# Reading a minibinder interface on a metal-dependent hydrolase, one substitution at a time

The surface covered by this minibinder was mostly strands and loops, with exposed hydrophobic side chains lying among charged and polar ones. It belonged to a metal-dependent hydrolase related to alanyl-tRNA synthetase.

Target sequence: MTTRLFFDNDTLAADVNVLSCTPDGEQFALILQETIFHPQGGGQPSDIGSIGGSPVLHVVQQQNQVVHYVALPVALGKQPAHVDRERRILNTRMHSAGHVIGNIGESYGWLPIKAHHWPGEGRVSFKRAEKQHPIDINIIQTALEQFIDQDLPRQTRIQGNFREIGFGKLPAYACGGTHVCSLRELGHVVIQSISEKKGVMSVNYTID

Starting binder, 77 residues: RYYLDRKEQREAAMAYSRIMSSDNEIAKEALENINEYSLEQFAAIMKENMPGLSDKEIERMYYQYKDAGDDGFEYYF

Predicted structure:
């Protein structure tokens, strides 16, 4: 089982122990003893970066292993690892913004059911609950900006391998992704549109 | 399409975490390939390989994580 350092540590550089390097088409699959790379999942794209000087192209979860697809073969043992900072920051901001949008919709009686936090493609989807209230772009935008201005801090609860993330007193969600330390780090979030189809409301958002 | 409320979403995520924390490779493989199974097929695998999971936990996990697509399985929110 790959130890996931990004749950307990926001570091973007570390030495890692490469356990295997296996050719896979024109790429190489690395298994590490521990990793700082976030795999694709939870509505968040994977990190990229480098391991032992080899570019990391994609990272996936496969069972209990985190598989790092790299461009060049990498020697086993201790190797330097670097996560691309700009991509990590943008993915992290998108994910945390999605949580807060989920919180806002829920406070208006819309049940969050699905989220997609990919840059340029942000979307949180809701089911109508029994006692919902009308919601529009301006309501979400205003509430989000207020939480950002308050700079609500990240709250993390861990029970074994189960992890929940929330901001300030807002409800927490079960989540394995990366999150800002406090909401001012979100910067400028734009609510692009709201649509409803077959009882599902979708809120599209972006961050530059 | 079946949608879980927040309590059910949390329970599905806890069940997912229990499978991924286990040593049961058959259950982990089935979860990874959940879209290849009907609910009945998935439930049969989980009952045999993860006997501590209830029928409700299995059903909630199935509907939470089926058709995850590019977003993957890590808690799915």
């Amino acid at each position: 089982m790959t130890t996931r350092l990004f749950f307990d540590n926001d570091t973007l550089a570390a030495d890692v122990n490469v356990l295997s390097c296996t050719p896979d088409g024109e790429q190489f699959a690395l298994i590490l003893q521990e990793t700082i790379f976030h795999p694709q999942g939870g509505g968040q794209p994977s990190d990229i970066g480098s391991i032992g000087g080899s570019p990391v192209l994609h990272v996936v979860q496969q069972q209990n292993q985190v598989v790092h697809y790299v461009a060049l073969p990498v020697a086993l043992g201790k190797q330097p690892a670097h996560v691309d900072r700009e991509r990590r920051i943008l993915n992290t901001r998108m994910h945390s913004a999605g949580h807060v949008i989920g919180n806002i919709g829920e406070s208006y009686g819309w049940l969050p059911i699905k989220a997609h936090h990919w840059p340029g493609e942000g979307r949180v989807s809701f089911k109508r609950a029994e006692k919902q209230h009308p919601i529009d772009i301006n309501i979400i935008q205003t509430a989000l900006e207020q939480f950002i201005d308050q700079d609500l801090p990240r709250q993390t609860r861990i029970q074994g391998n189960f992890r929940e993330i929330g901001f300030g007193k807002l409800p927490a969600y079960a989540c394995g992704g990366t999150h800002v330390c406090s909401l001012r780090e979100l910067g400028h979030v734009v609510i692009q549109s709201i649509s409803e189809k077959k009882g599902v409301m979708s809120v599209n958002y972006t961050i530059d | 399409r079946y949608y879980l409320d927040r309590k059910e979403q949390r329970e599905a995520a806890m069940a997912y975490s229990r499978i991924m924390s286990s040593d049961n490779e058959i259950a982990k493989e089935a979860l990874e390939n959940i879209n290849e199974y009907s609910l009945e097929q998935f439930a049969a695998i989980m009952k045999e390989n993860m006997p501590g999971l209830s029928d409700k936990e299995i059903e909630r996990m199935y509907y939470q994580y089926k058709d995850a697509g590019d977003d993957g399985f890590e808690y799915y929110f």

At the start, the binder's first helix lay across target Glu106, Phe162 and Glu164, its second helix met target Gln62 and Asn64, and its C-terminal loop reached target Gly43 and Lys114. Every structure and binding outcome here was computed, not measured.

Each round made one substitution in the template, meaning the best design up to that point, and was compared with it.

## Round 1: Q9M

Binder Gln9, in the first helix, hydrogen-bonded to the backbone of target Pro112. With methionine there, the design ranked lower. Met9 only grazed Pro112, and since methionine lacks glutamine's amide donor, the lost hydrogen bond was the likely cost.

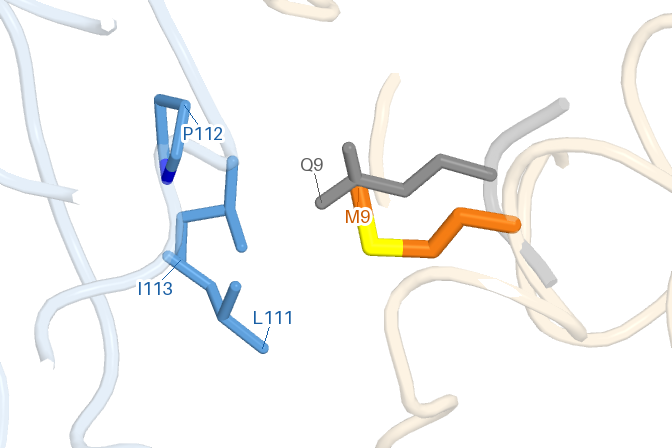
Q9M beside target Leu111, Pro112 and Ile113, with the old side chain gray, the new one orange and target residues blue. Here and below, any dashes link polar atoms that lie close in one sampled model; the text follows the consensus of the predictions, so the two can differ.

## Round 2: Y75K

Lysine replaced binder Tyr75, a loop residue that rested against target Cys175 and Gly176 and hydrogen-bonded to the Asn161 backbone. The variant ranked lower. Lys75 kept none of those contacts and merely brushed target Gly42, suggesting that a long, charged side chain found little to engage there.

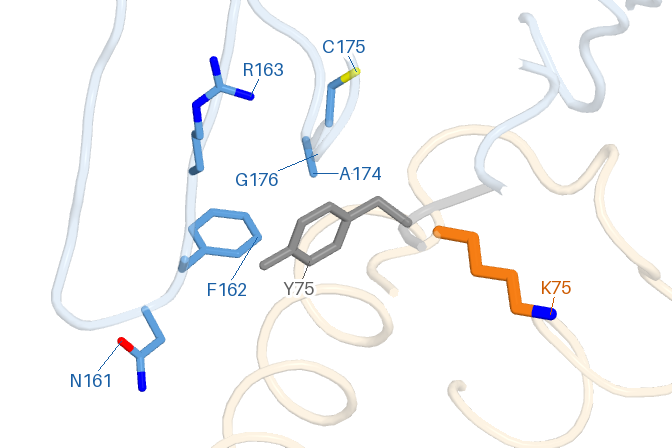
Y75K with target Asn161, Cys175, Gly176 and their neighbors.

## Round 3: E74P

Binder Glu74, in the same loop, formed a salt bridge with target Arg4. The proline version ranked higher and became the template.

Pro74 itself hardly reached target Ala174. Elsewhere, binder Asp70 gained hydrogen bonds to target Gln40 and Gly42, and the backbone of binder Tyr3 bonded to target Lys127, while binder Lys28 loosened from target Asn64. Proline restricts backbone rotation, so it may have favored a loop shape worth more than the salt bridge.

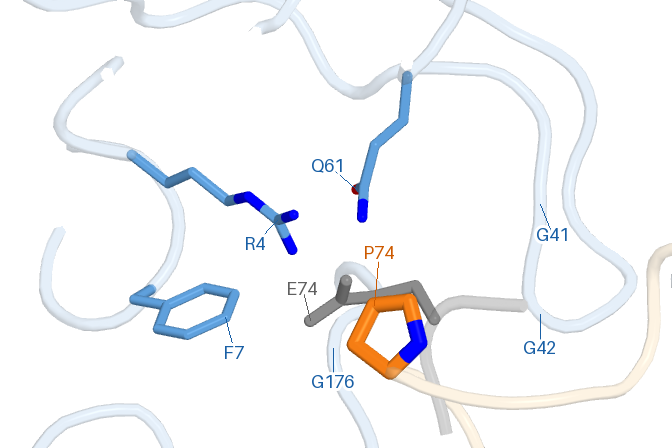
E74P near target Arg4, Gly41 and Gly42.

## Round 4: E32T

In the second helix, binder Glu32 lay against target Gln63 and hydrogen-bonded to its backbone. Threonine left the ranking about the same and was not kept. Thr32 held the contact without the hydrogen bond, so that bond probably contributed little.

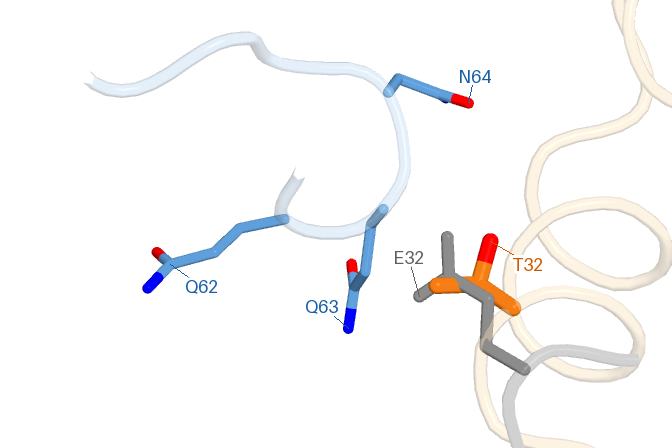
E32T alongside target Gln62, Gln63 and Asn64.

## Round 5: Y75L

Binder Tyr75, now sitting against target Gly42 and Cys175, was changed to leucine. This ranked lower than the template. Leu75 found no lasting contact, and the backbone hydrogen bonds from binder Tyr3 to target Lys127 and binder Asp70 to target Gly42 disappeared. Hydrophobicity alone was apparently not enough to seat this part of the loop.

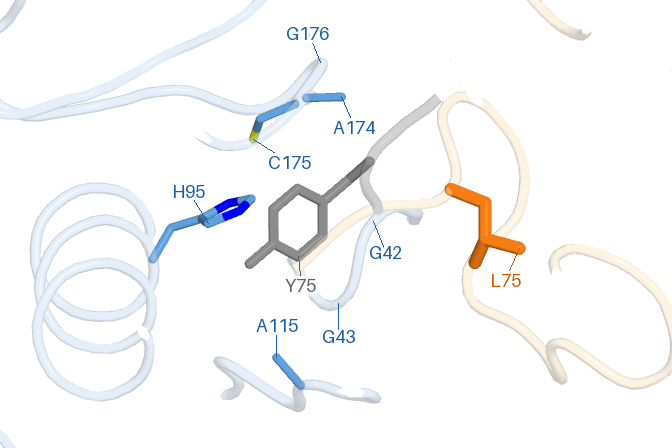
Y75L with target Gly42, Gly43, Ala174 and Cys175.

## Round 6: R10H

Binder Arg10, in the first helix, leaned on target Phe162 and formed a salt bridge with Glu164. Histidine in its place ranked lower. His10 still met Phe162, but the salt bridge was gone. Being shorter and mostly neutral, histidine probably could do only the packing part of arginine's job.

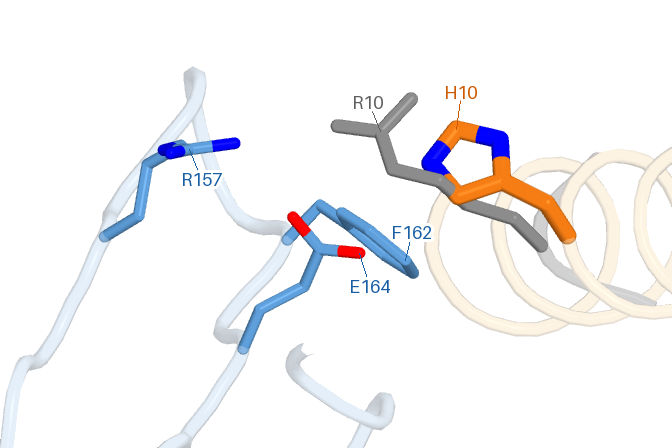
R10H among target Arg157, Phe162 and Glu164.

## Round 7: E25Q

Glutamine replaced binder Glu25, a second-helix residue that only skimmed target Gln63 and Asn64. The ranking was essentially unchanged, and the template stayed. Gln25 hydrogen-bonded to Asn64, and binder Arg10 drew against target Glu164. A hydrogen bond at the rim competes with water, which may be why it brought no clear benefit.

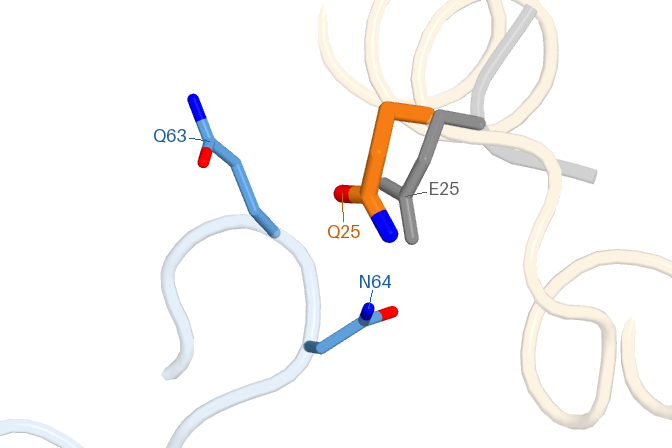
E25Q next to target Gln63 and Asn64.

## Round 8: D70W

Binder loop residue Asp70 hydrogen-bonded to target Gln40 and paired backbone to backbone with Gly42 and Gly43. Swapping it for tryptophan moved the design lower in the ranking. Trp70 made no persistent contact, and the binder shifted on the target. The bulky ring probably could not preserve the close approach that backbone pairing requires.

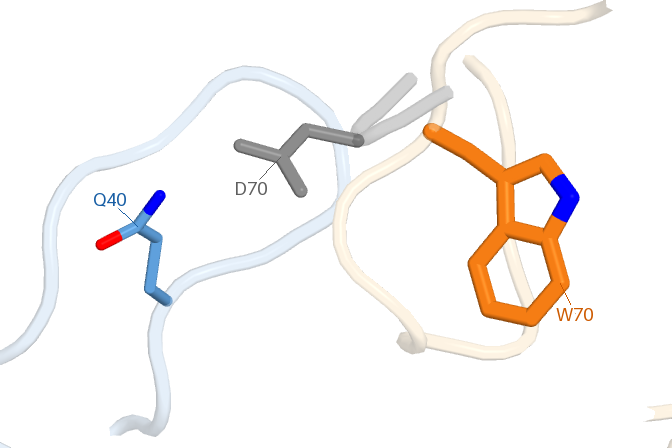
D70W shown with target Gln40.

## Round 9: F77L

The binder's terminal residue, Phe77, nestled against target Pro112, Ala115 and Tyr173. A leucine variant ranked about level with the template and was not carried forward. Leu77 contacted target Gly176 instead, and binder Asp71 gained a salt bridge with target Arg123. The tail seemed able to adopt different arrangements of similar merit.

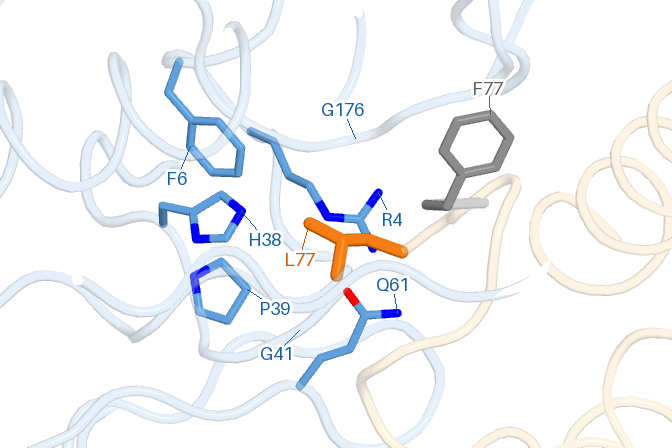
F77L, with the old binder laid onto the new pose, near target Arg4, His38 and Gly176.

## Round 10: M14D

Aspartate replaced binder Met14, which lay against target Phe162 from the first helix. The result ranked far lower. Asp14 had no stable target contact and the pose shifted, with binder Tyr3 moving from target Lys127 to Lys114. A short, strongly hydrated carboxylate was likely a poor substitute for methionine against an aromatic ring.

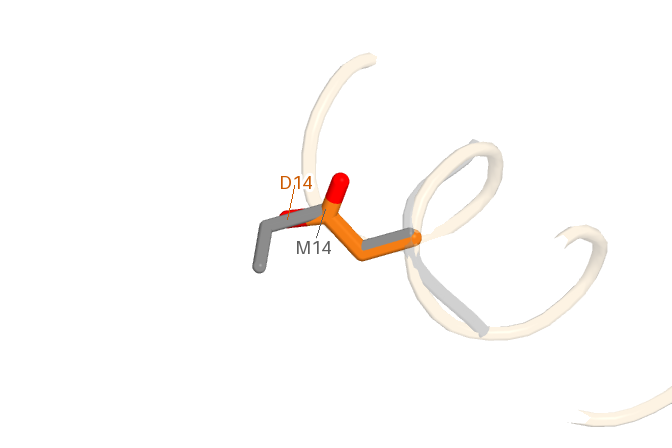
M14D, with the old binder laid onto the new pose and no target residue near enough to draw.

## Round 11: Y75N

Binder Tyr75, still against target Gly42 and Cys175, was next changed to asparagine. The design ranked about the same, so tyrosine stayed.

Asn75 retained the Gly42 contact, while binder Phe73 gained contact with target His99 and a backbone hydrogen bond with Ile113. These may have offset losses elsewhere. An aromatic ring was evidently not required: asparagine, unlike lysine or leucine, stayed seated on the target, which may explain why it was tolerated.

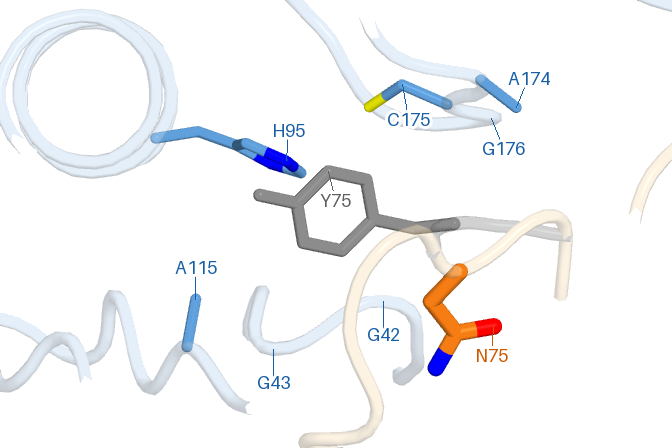
Y75N beside target Gly42, Ala174 and Cys175.

## Round 12: A13G

Binder Ala13 pressed its methyl group against target Phe162. Trimming it to glycine gave a lower-ranked design. Gly13 scarcely reached the ring, and binder Tyr75 lost contact with target Gly42. Glycine also tends to destabilize helices, so both poorer packing and greater flexibility could have contributed.

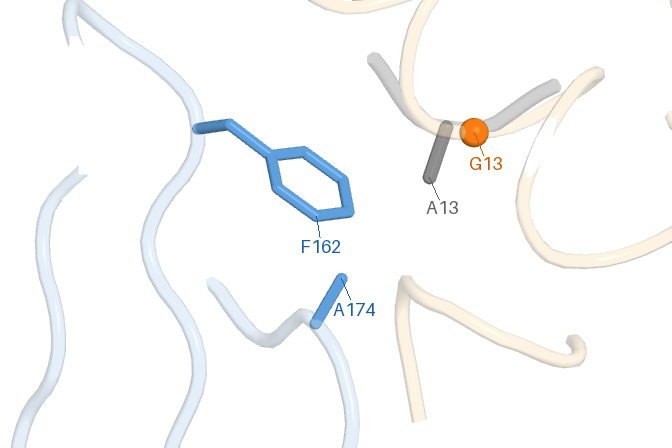
A13G with target Phe162 and Ala174.

## Round 13: R10F

Phenylalanine replaced binder Arg10, the partner of target Phe162 and Glu164. This variant ranked far lower. Phe10 touched both residues but formed no salt bridge, and binder Ser17 lost its hydrogen bond to the target Phe162 backbone. Together with histidine, this pointed to a need for positive charge. Crowding the carboxylate with a nonpolar ring may explain the larger drop.

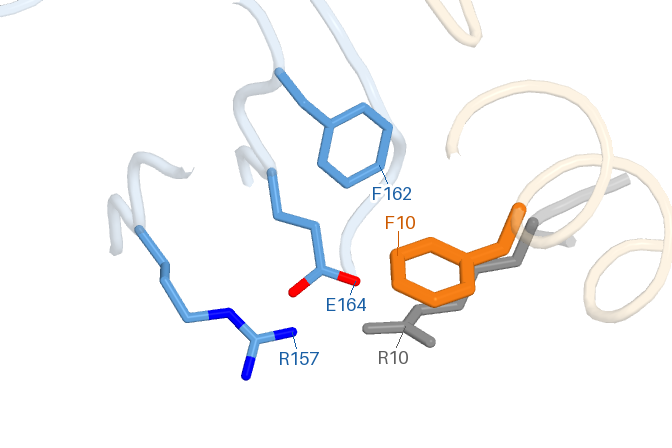
R10F near target Arg157, Phe162 and Glu164.

## Round 14: R6K

Binder Arg6, in the first helix, formed a salt bridge with target Glu106 and hydrogen-bonded to the Ala172 backbone. With lysine, the design ranked far lower.

Lys6 kept the salt bridge but not the hydrogen bond, and binder Asp70 lost its backbone pairing with target Gly42. Charge alone did not suffice. Arginine's flat, donor-rich guanidinium group may have fitted better, although the contacts did not fully explain so large a drop.

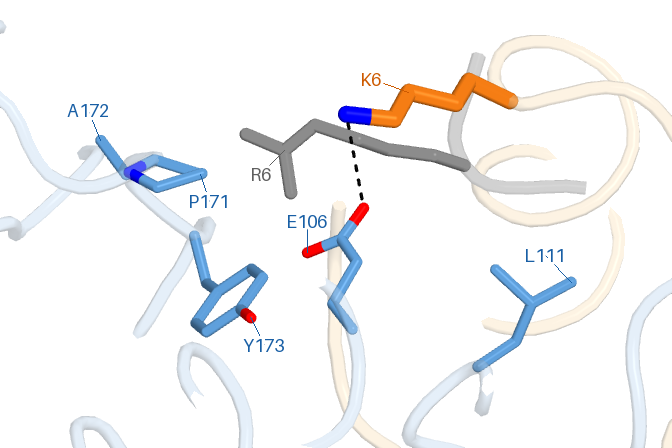
R6K among target Glu106, Ala172 and Tyr173.

## Round 15: S21P

Binder Ser21, at the end of the first helix, touched target Asn161. Proline there ranked lower. The binder took a different pose, with Pro21 against target Met1 and Asn64. Proline lacks a backbone NH and may have distorted the helix end, a different setting from the loop position where it had helped.

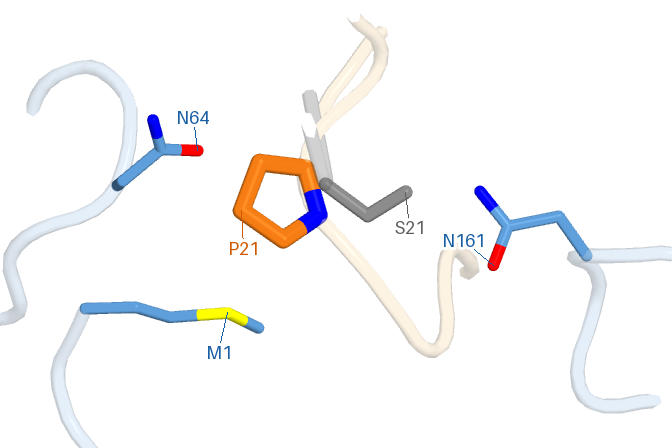
S21P with target Met1, Asn64 and Asn161.

## Round 16: K28N

Asparagine replaced binder Lys28, a second-helix residue in only glancing contact with target Asn64. The design ranked higher and became the template, keeping E74P as well.

Asn28 settled against target Gln63 and Asn64. Binder Tyr16 gained a hydrogen bond to target Gln61, and the backbone of binder Met20 gained one to Asn64. The shorter, neutral side chain probably let the helices fit this amide-rich patch more closely. The hydrogen bonds from binder Tyr3 to target Lys127 and binder Arg6 to target Ala172 were lost, so the latter was unlikely to be the whole explanation for R6K.

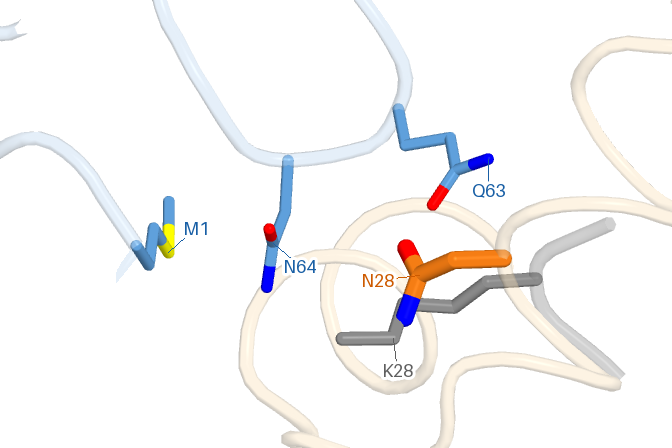
K28N beside target Met1, Gln63 and Asn64.

## Round 17: M14N

In the new template, binder Met14 still rested on target Phe162. Changing it to asparagine sent the design far lower. Asn14 remained in contact, but binder Ala13 came away from Phe162, binder Ser17 lost its hydrogen bond to the target Asn161 backbone, and binder Asp71 lost its packing against target His116. Since a neutral amide also fared badly, the trouble with aspartate probably went beyond charge: both were short and polar.

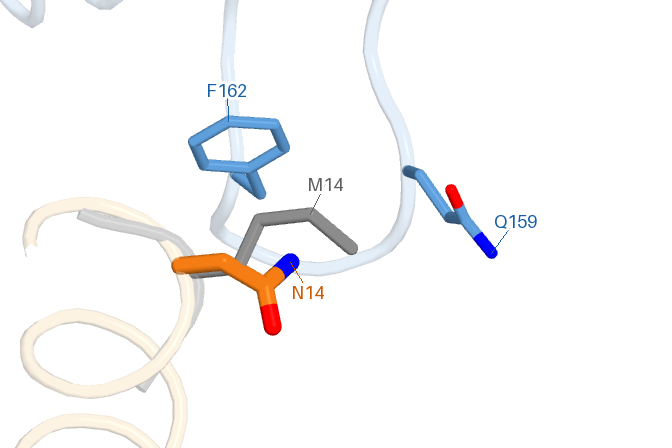
M14N next to target Gln159 and Phe162.

## The resulting design

The best design was that of round 16, carrying E74P and K28N. It ranked far higher than the starting binder, and its interface was predicted with confidence.

Final sequence: RYYLDRKEQREAAMAYSRIMSSDNEIANEALENINEYSLEQFAAIMKENMPGLSDKEIERMYYQYKDAGDDGFPYYF

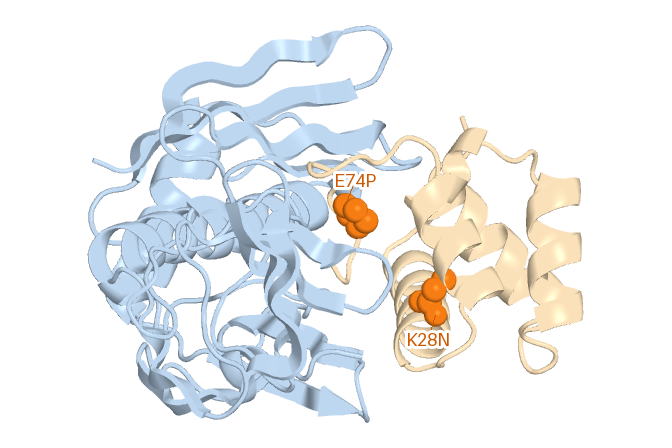
The final complex, with the target pale blue, the binder pale orange and the E74P and K28N side chains as orange spheres.

## What this target wants from a binder

The predictions favored an interface carried by the binder's first helix. Around target Phe162, that meant a long, nonpolar Met14, the methyl group of Ala13, and Arg10, which also paired with target Glu164. They favored arginine over lysine at binder position 6, facing target Glu106, and a hydrogen-bonding Gln9 facing the target Pro112 backbone.

The predicted gains came outside that helix, from a compact, neutral Asn28 against target Gln63 and Asn64, and from Pro74 in the binder's loop, with nearby Asp70 bonded to target Gln40, Gly42 and Gly43. Binder positions 25, 32 and 77 tolerated the substitutions tried, and position 75 accepted asparagine but not lysine or leucine.

In the binder, the predictions disfavored short polar residues at 14, rings in place of Arg10, glycine at 13, proline at 21 and tryptophan at 70. Keeping a charge or adding a hydrogen bond was no guarantee of better predicted binding, so each substitution had to be read alongside what moved elsewhere in the interface.